# Nanobody variants against an iron-sulfur cluster assembly accessory protein

The nanobody covered a surface of the iron-sulfur cluster assembly accessory protein built mostly from β-strands, where hydrophobic side chains lay among acidic ones. Short helical stretches, loops and the C-terminal tail bordered the site. All structures and binding outcomes here were computed, and none was measured in an assay.

Target sequence: MLTLTENATLVIKTITGVDGAPEGAGVRISQENPTDPSLAVTTTEAPKPGDQVLEESGARVFLEGNAANTLDDKILDAAVDEQGGVEFLLVPQAGAGPA

Starting nanobody: EVQLVESGGGVVQPGGSLRLSCAASGFTFSSYNMYWYRQAAGIERELIASIGRLGLTFYVDSVKGRFTISRDNSENTMYLQMNSLRAEDTGLYYCAKVRRRGGRGIHLYVGDDLVWGQGTLVTVSS

A model of the two together, with the target as the first chain:
Amino acid sequence: MLTLTENATLVIKTITGVDGAPEGAGVRISQENPTDPSLAVTTTEAPKPGDQVLEESGARVFLEGNAANTLDDKILDAAVDEQGGVEFLLVPQAGAGPA
Amino acid sequence: EVQLVESGGGVVQPGGSLRLSCAASGFTFSSYNMYWYRQAAGIERELIASIGRLGLTFYVDSVKGRFTISRDNSENTMYLQMNSLRAEDTGLYYCAKVRRRGGRGIHLYVGDDLVWGQGTLVTVSS
């Protein structure tokens, strides 16, 4: 199951807690093709049917089915750049990288 | 020429403590989140803790309450204080960072490279 760092939780709450956002808003992560290494991240008001819903400390993440499988062994982290922009990062829970 | 150099490993008894260091060079240390992984014999490296550029920390359940990650940006160094060590903590400890900060904003990439140090060995045995 995807795990969120404190940085990711804070960032998600910030970007989904803007004025006028519904209480159930979150970040949706989706993968059009299960072999595509690129996943789309959008803010949304609610999950779509079939999404896996993760909630941690008020941060909501909605995982489309392919994305849920792909991210099962990952950590979602985040960073804020020098211009105040937000960047989401993935790192492995277990080092599946090269030797 | 990014380098990450771990140190502070050694042999300790169960219940003992060690402090690991990760000295960083070749990049702007203060701009990166940093990570500690460990690798026991016959197992893949596993994430144990992370610290954000602003100091927010994350720990996996198996080390919560026993390990403390910290950073000193003026010294380009990250630390891992390990208390109440157990035999299962035995392994090679690595610091890591994401190779590139290439913001695509609205996209995530699976399989991005981490940059690793060479590791420092921690042995917990009586």
């Amino acid at each position: 199951m995807l795990t969120l760092t404190e940085n990711a939780t804070l960032v998600i709450k910030t970007i989904t807690g803007v004025d006028g956002a519904p209480e159930g808003a979150g970040v949706r992560i989706s993968q059009e093709n299960p072999t595509d290494p690129s996943l789309a991240v959008t803010t949304t008001e609610a999950p779509k049917p079939g999404d896996q819903v993760l909630e941690e400390s008020g941060a909501r993440v909605f995982l489309e089915g392919n994305a849920a499988n792909t991210l099962d062994d990952k950590i979602l982290d985040a960073a804020v750049d020098e211009q105040g922009g937000v960047e989401f990062l993935l790192v492995p829970q277990a080092g599946a990288g090269p030797a | 020429e990014v380098q990450l150099v771990e140190s502070g490993g050694g042999v300790v008894q169960p219940g003992g403590s060690l402090r690991l260091s990760c000295a960083a060079s070749g990049f702007t240390f203060s701009s990166y989140n940093m990570y500690w992984y460990r690798q026991a014999a016959g197992i893949e490296r596993e994430l144990i803790a992370s610290i954000g550029r602003l100091g927010l920390t994350f720990y996996v359940d198996s080390v919560k309450g026993r390990f403390t990650i910290s950073r000193d940006n003026s010294e380009n160094t990250m630390y891992l204080q390990m208390n109440s060590l157990r035999a299962e903590d035995t392994g090679l400890y690595y610091c890591a960072k994401v190779r590139r900060r290439g913001g695509r904003g609205i996209h995530l990439y699976v399989g991005d490279d981490l940059v690793w140090g060479q590791g420092t060995l921690v042995t917990v045995s009586s």

Residues are numbered sequentially along each chain, without an antibody scheme. Every change was made in the nanobody, and each variant was built on the best design so far and compared with it.

## 1. Tyr35Asn

Tyr35Asn in CDR1 was predicted to bind far worse. The tyrosine had hydrogen-bonded to target Asp77 and rested against Asp77 and Val91, whereas the variant could not be placed reliably. Asparagine was probably too short to do the same work.

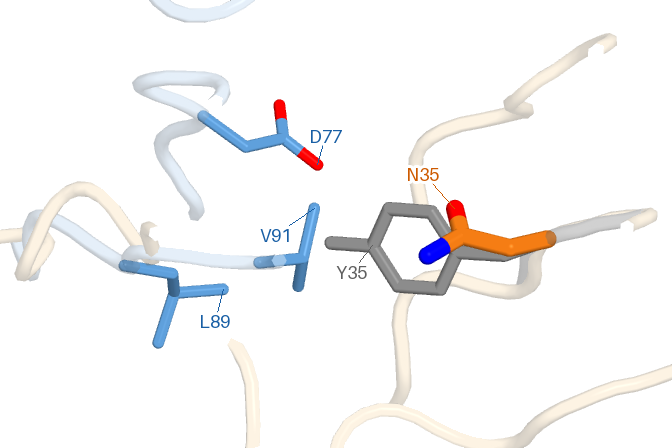
Tyr35Asn laid onto the earlier design's pose, with the old side chain gray, the new one orange and target Asp77, Leu89 and Val91 blue. Throughout, dashed lines are the polar contacts of just the one model drawn; a bond that most other predictions lack is treated as absent in the text.

## 2. Arg53Gln

Computed binding went up with Arg53Gln in CDR2, and the change was kept. Both side chains hydrogen-bonded to the backbone of target Val80, so the contacts did not explain the gain. They did show that a shorter, neutral residue could supply this bond.

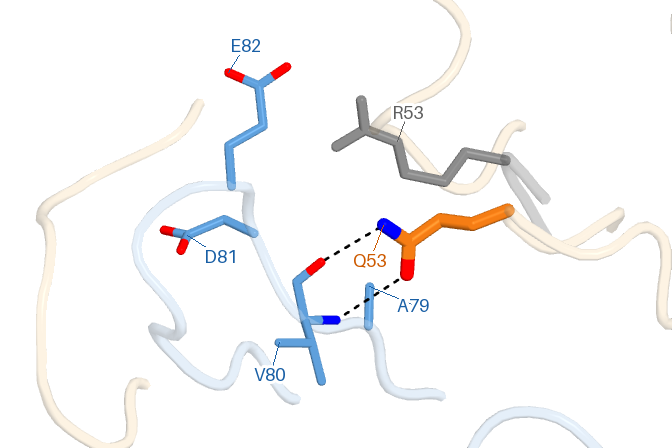
Arg53Gln beside target Ala79, Val80, Asp81 and Glu82.

## 3. Leu114Asp

Leu114Asp in CDR3 sent computed binding down sharply. Leucine had lain against target Leu89, while aspartate found no lasting partner. Binder Tyr109 gained a hydrogen bond to target Glu87, which apparently could not offset trading a hydrophobic contact for a negative charge near an acidic target.

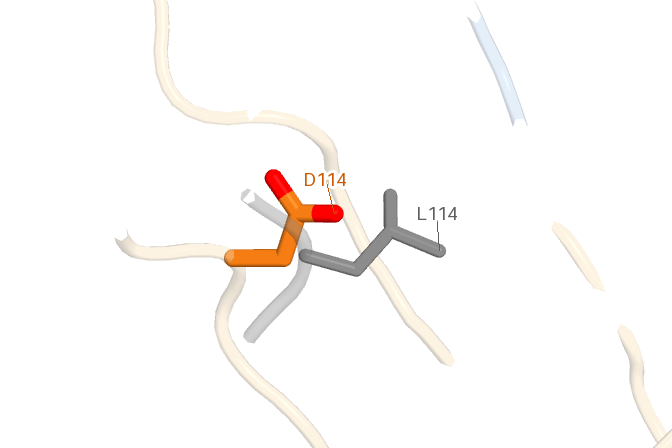
Leu114Asp, with the old binder laid onto the new pose and no target residue close enough to draw.

## 4. Gly52Ile

With Gly52Ile in CDR2, the nanobody was predicted to bind much worse. Isoleucine pressed against target Asn7, which glycine had only grazed. Binder Glu44 and Val110 gained contacts, but binder Phe58 lost those with target Thr3 and Ile75. The added bulk may have shifted how the loop sat.

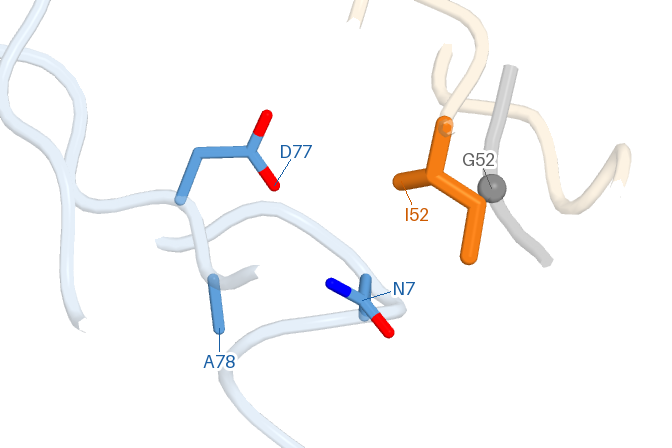
Gly52Ile near target Asn7, Asp77 and Ala78.

## 5. Tyr35Arg

Tyr35Arg brought a large drop in computed binding. Tyrosine's hydrogen bond to target Asp77 and its contact with target Leu89 gave way to an uncertain binding geometry. Although arginine can pair with aspartate, its charge seemed no substitute for a rigid ring bearing a hydroxyl.

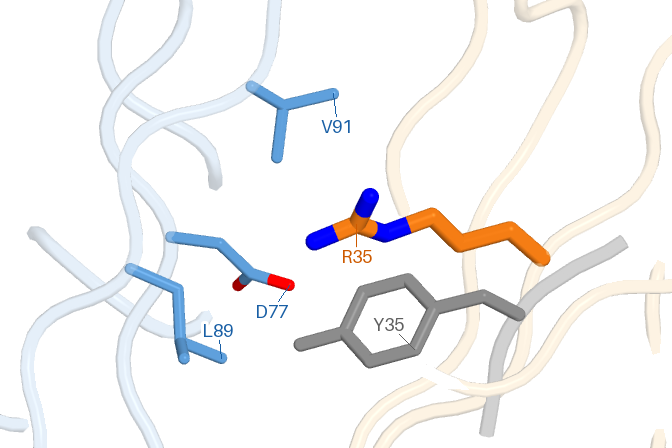
Tyr35Arg with target Asp77, Leu89 and Val91.

## 6. Leu56Asn + Gly105Pro

The variant Leu56Asn + Gly105Pro was predicted to bind worse. In CDR2, leucine's contacts with target Glu6, Asn7 and Leu10 were reduced to a hydrogen bond with Asn7. In CDR3, glycine's backbone hydrogen bond to target Val86 disappeared, plausibly because proline lacks an amide hydrogen and restricts the backbone. Either change could have caused the decline.

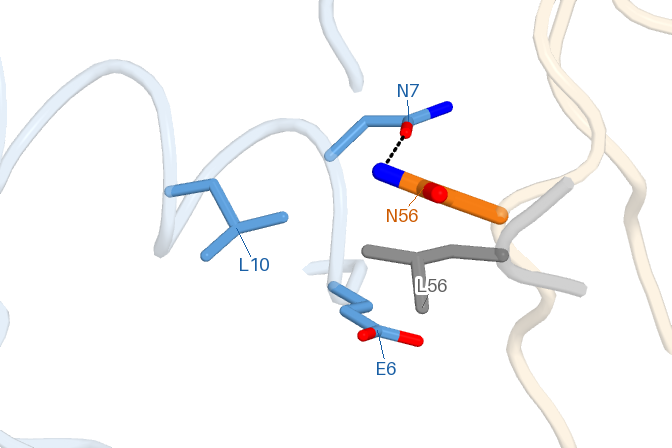
Leu56Asn facing target Glu6, Asn7 and Leu10.

## 7. Phe58Asn

Phe58Asn in CDR2 left computed binding about the same and was not carried forward. The ring had touched target Thr3, Thr5 and Ile75, while asparagine reached only Thr5. Binder Arg101 gained a hydrogen bond to the backbone of target Val80. Either that compensated, or the ring had contributed little.

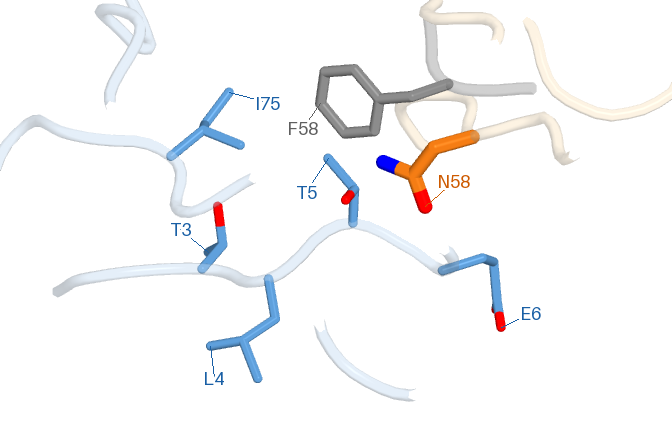
Phe58Asn among target Thr3, Leu4, Thr5, Glu6 and Ile75.

## 8. Leu54Tyr + Leu108Phe

Leu54Tyr + Leu108Phe was predicted to bind better, and both changes joined Arg53Gln in the best design so far. In CDR2, Leu54 had just brushed target Leu10, and tyrosine made no consistent contact. In CDR3, Phe108 kept leucine's contacts with target Leu39 and Leu90 but exchanged Val41 and Phe88 for Thr70, Leu71 and Lys74, whose nonpolar parts could suit a broad ring.

Nearby, binder Arg104 gained a salt bridge to target Asp81 and a contact with target Gly85, while binder Gly105 gained a backbone hydrogen bond to target Phe88. This suggested a better-seated CDR3, although neither change was tested alone.

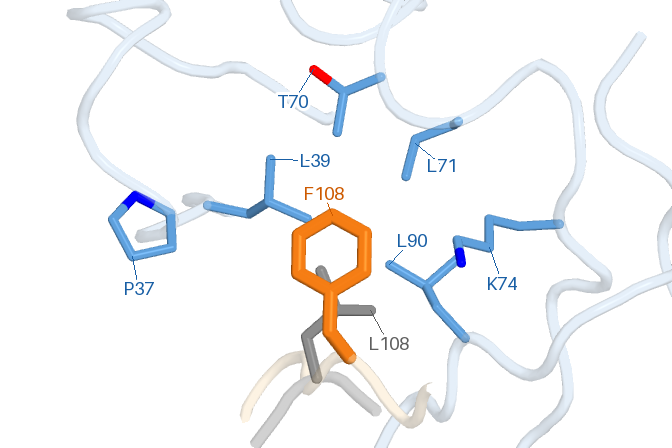
Leu108Phe with target Pro37, Leu39, Thr70, Leu71, Lys74 and Leu90, the old binder laid onto the new pose.

## 9. Asn33Asp

Computed binding went down steeply with Asn33Asp in CDR1. Asparagine had hydrogen-bonded to target Asp77 and the backbone of Ala78, and no dependable complex emerged without it. Aspartate has a similar shape but lacks the amide donor, and its charge probably repelled target Asp77.

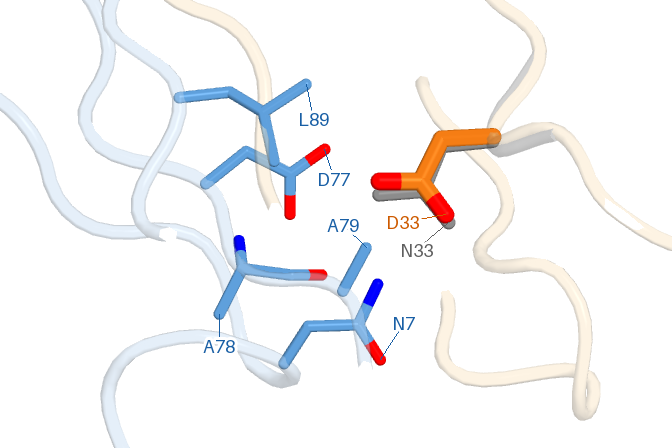
Asn33Asp laid onto the earlier design's pose, near target Asn7, Asp77, Ala78, Ala79 and Leu89.

## 10. Leu56Val

Leu56Val raised computed binding and was carried forward. Valine met target Glu6, Asn7 and Leu10 just as leucine had, leaving the gain unexplained by contacts. A more compact, less flexible hydrophobic side chain may have fitted this helix more easily.

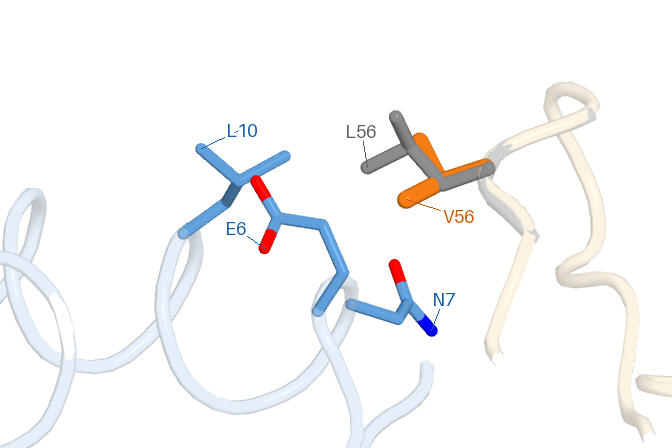
Leu56Val alongside target Glu6, Asn7 and Leu10.

## 11. Arg101Tyr + His107Ile

The CDR3 pair Arg101Tyr + His107Ile was predicted to bind far worse. Arginine had formed a salt bridge with target Glu87 and a hydrogen bond to the backbone of Val80, whereas tyrosine simply leaned on target Ala79, Glu87 and Leu89. Histidine had touched target Glu87 and paired its backbone with Phe88 and Leu90, but isoleucine made only glancing contacts.

Binder Arg104 and Val98 also lost contacts, although the backbone of binder Gly103 gained a bond to target Glu87. The lost charge pairing and strand pairing probably both mattered, but the effects of the two changes could not be separated.

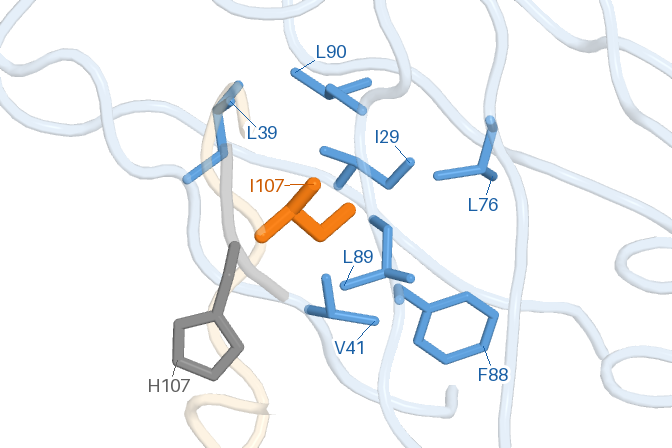
His107Ile with target residues including Leu39, Phe88, Leu89 and Leu90.

## 12. Tyr35Asn + Gly102Val

Combining Tyr35Asn + Gly102Val lowered computed binding greatly. Tyr35 had engaged target Asp77 and Val91, and the backbone of Gly102 in CDR3 had bonded to target Glu87. The variant had no trustworthy placement. Since Tyr35Asn alone had been very damaging earlier, the effect of Gly102Val remained unknown.

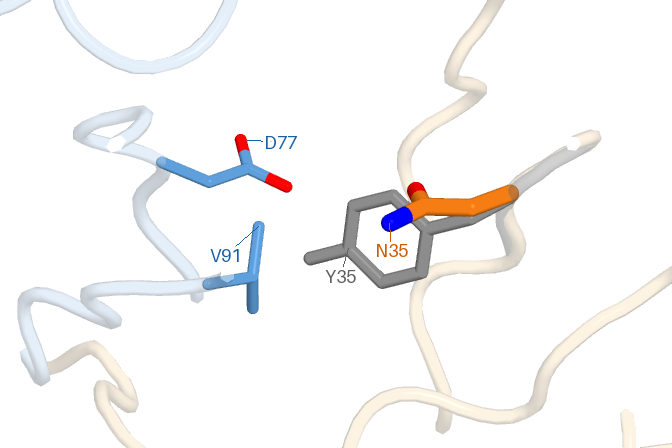
Tyr35Asn in the double variant, laid onto the earlier design's pose beside target Asp77 and Val91.

## 13. Tyr35Asn

Made alone on the best design so far, Tyr35Asn was again predicted to bind far worse. Without the tyrosine against target Asp77 and Val91, the nanobody's position was once more uncertain. The gains elsewhere had apparently not relieved its dependence on this residue.

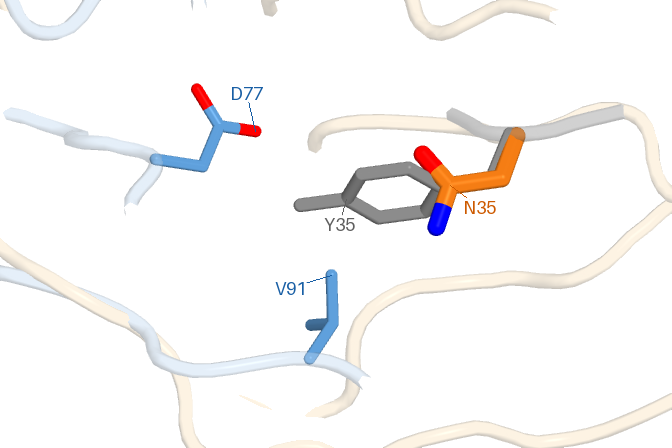
Tyr35Asn laid onto the earlier design's pose, with target Asp77 and Val91.

## 14. Val56Arg

Computed binding went down with Val56Arg. Arginine only skimmed target Glu6, Asn7 and Leu10, where valine had sat closely. Binder Phe58 gained contact with target Ile75, but binder Arg104 lost its salt bridge to target Asp81. This patch seemed to reward a compact hydrophobic fit more than a charge opposite to that of Glu6.

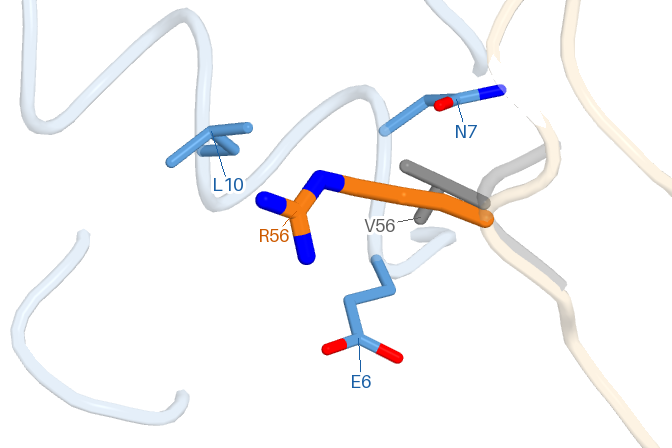
Val56Arg next to target Glu6, Asn7 and Leu10.

## 15. Gly105Met

The Gly105Met variant was predicted to bind worse. Methionine reached target Ile15 but gave up glycine's backbone hydrogen bonds to target Val86 and Phe88. Its binder neighbors Arg104 and Ile106 lost contacts, while binder Tyr37 and Phe108 gained some. Proline had also lost backbone bonding here, suggesting that glycine let the loop align with the target strand.

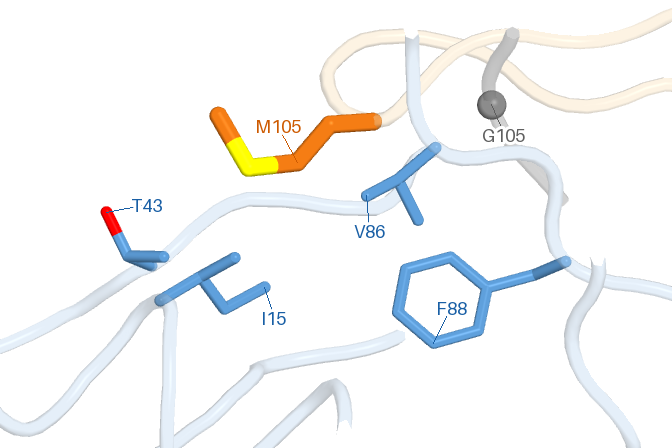
Gly105Met with target Ile15, Thr43, Val86 and Phe88, the old binder laid onto the new pose.

## 16. Gln53Trp

Gln53Trp lowered computed binding. Glutamine had touched target Ala79 and hydrogen-bonded to the backbone of Val80, while tryptophan lay against Val80 without that bond. Taken with the arginine comparison, this pointed to a preference for a moderately sized, neutral hydrogen-bonding side chain.

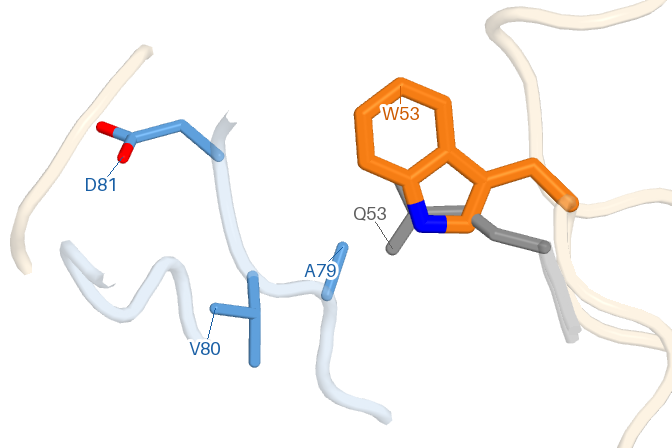
Gln53Trp beside target Ala79, Val80 and Asp81.

## The final design

The best design overall was variant 10, carrying Arg53Gln + Leu54Tyr + Leu56Val + Leu108Phe. It was predicted to bind far better than the start, and its interface was modelled with confidence. In that complex, binder Tyr54 rested against target Val80.

Final nanobody: EVQLVESGGGVVQPGGSLRLSCAASGFTFSSYNMYWYRQAAGIERELIASIGQYGVTFYVDSVKGRFTISRDNSENTMYLQMNSLRAEDTGLYYCAKVRRRGGRGIHFYVGDDLVWGQGTLVTVSS

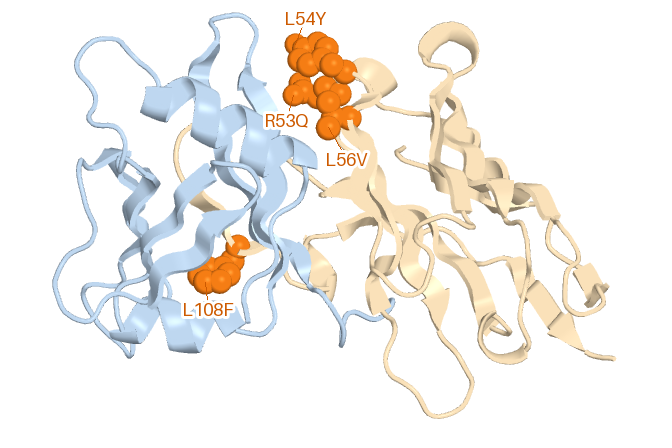
The whole final complex, with the target pale blue, the binder pale orange and the side chains that differ from the start as orange spheres.

## What this target wants from a binder

In CDR1, the predictions favored Asn33 and Tyr35, a neutral amide and a hydroxyl-bearing ring that both bonded to target Asp77. In CDR2, they favored glycine at 52, glutamine at 53 for the backbone of target Val80, and a small hydrophobic residue at 56 against the target helix. Position 58 tolerated asparagine.

In CDR3, the favored arrangement paired the backbones of Gly105, His107 and Tyr109 with the target strand from Val86 to Leu90. Binder Arg101 and Arg104 answered the charges of target Glu87 and Asp81, while binder Ile106, Phe108 and Leu114 covered nonpolar surface. Aromatic residues at 54 and 108 were favored as a pair.

The predictions argued against replacing binder Tyr35, placing aspartate at 33 or 114, adding bulk at 52, 53, 56 or 105, and disrupting the salt bridges and backbone pairing of CDR3.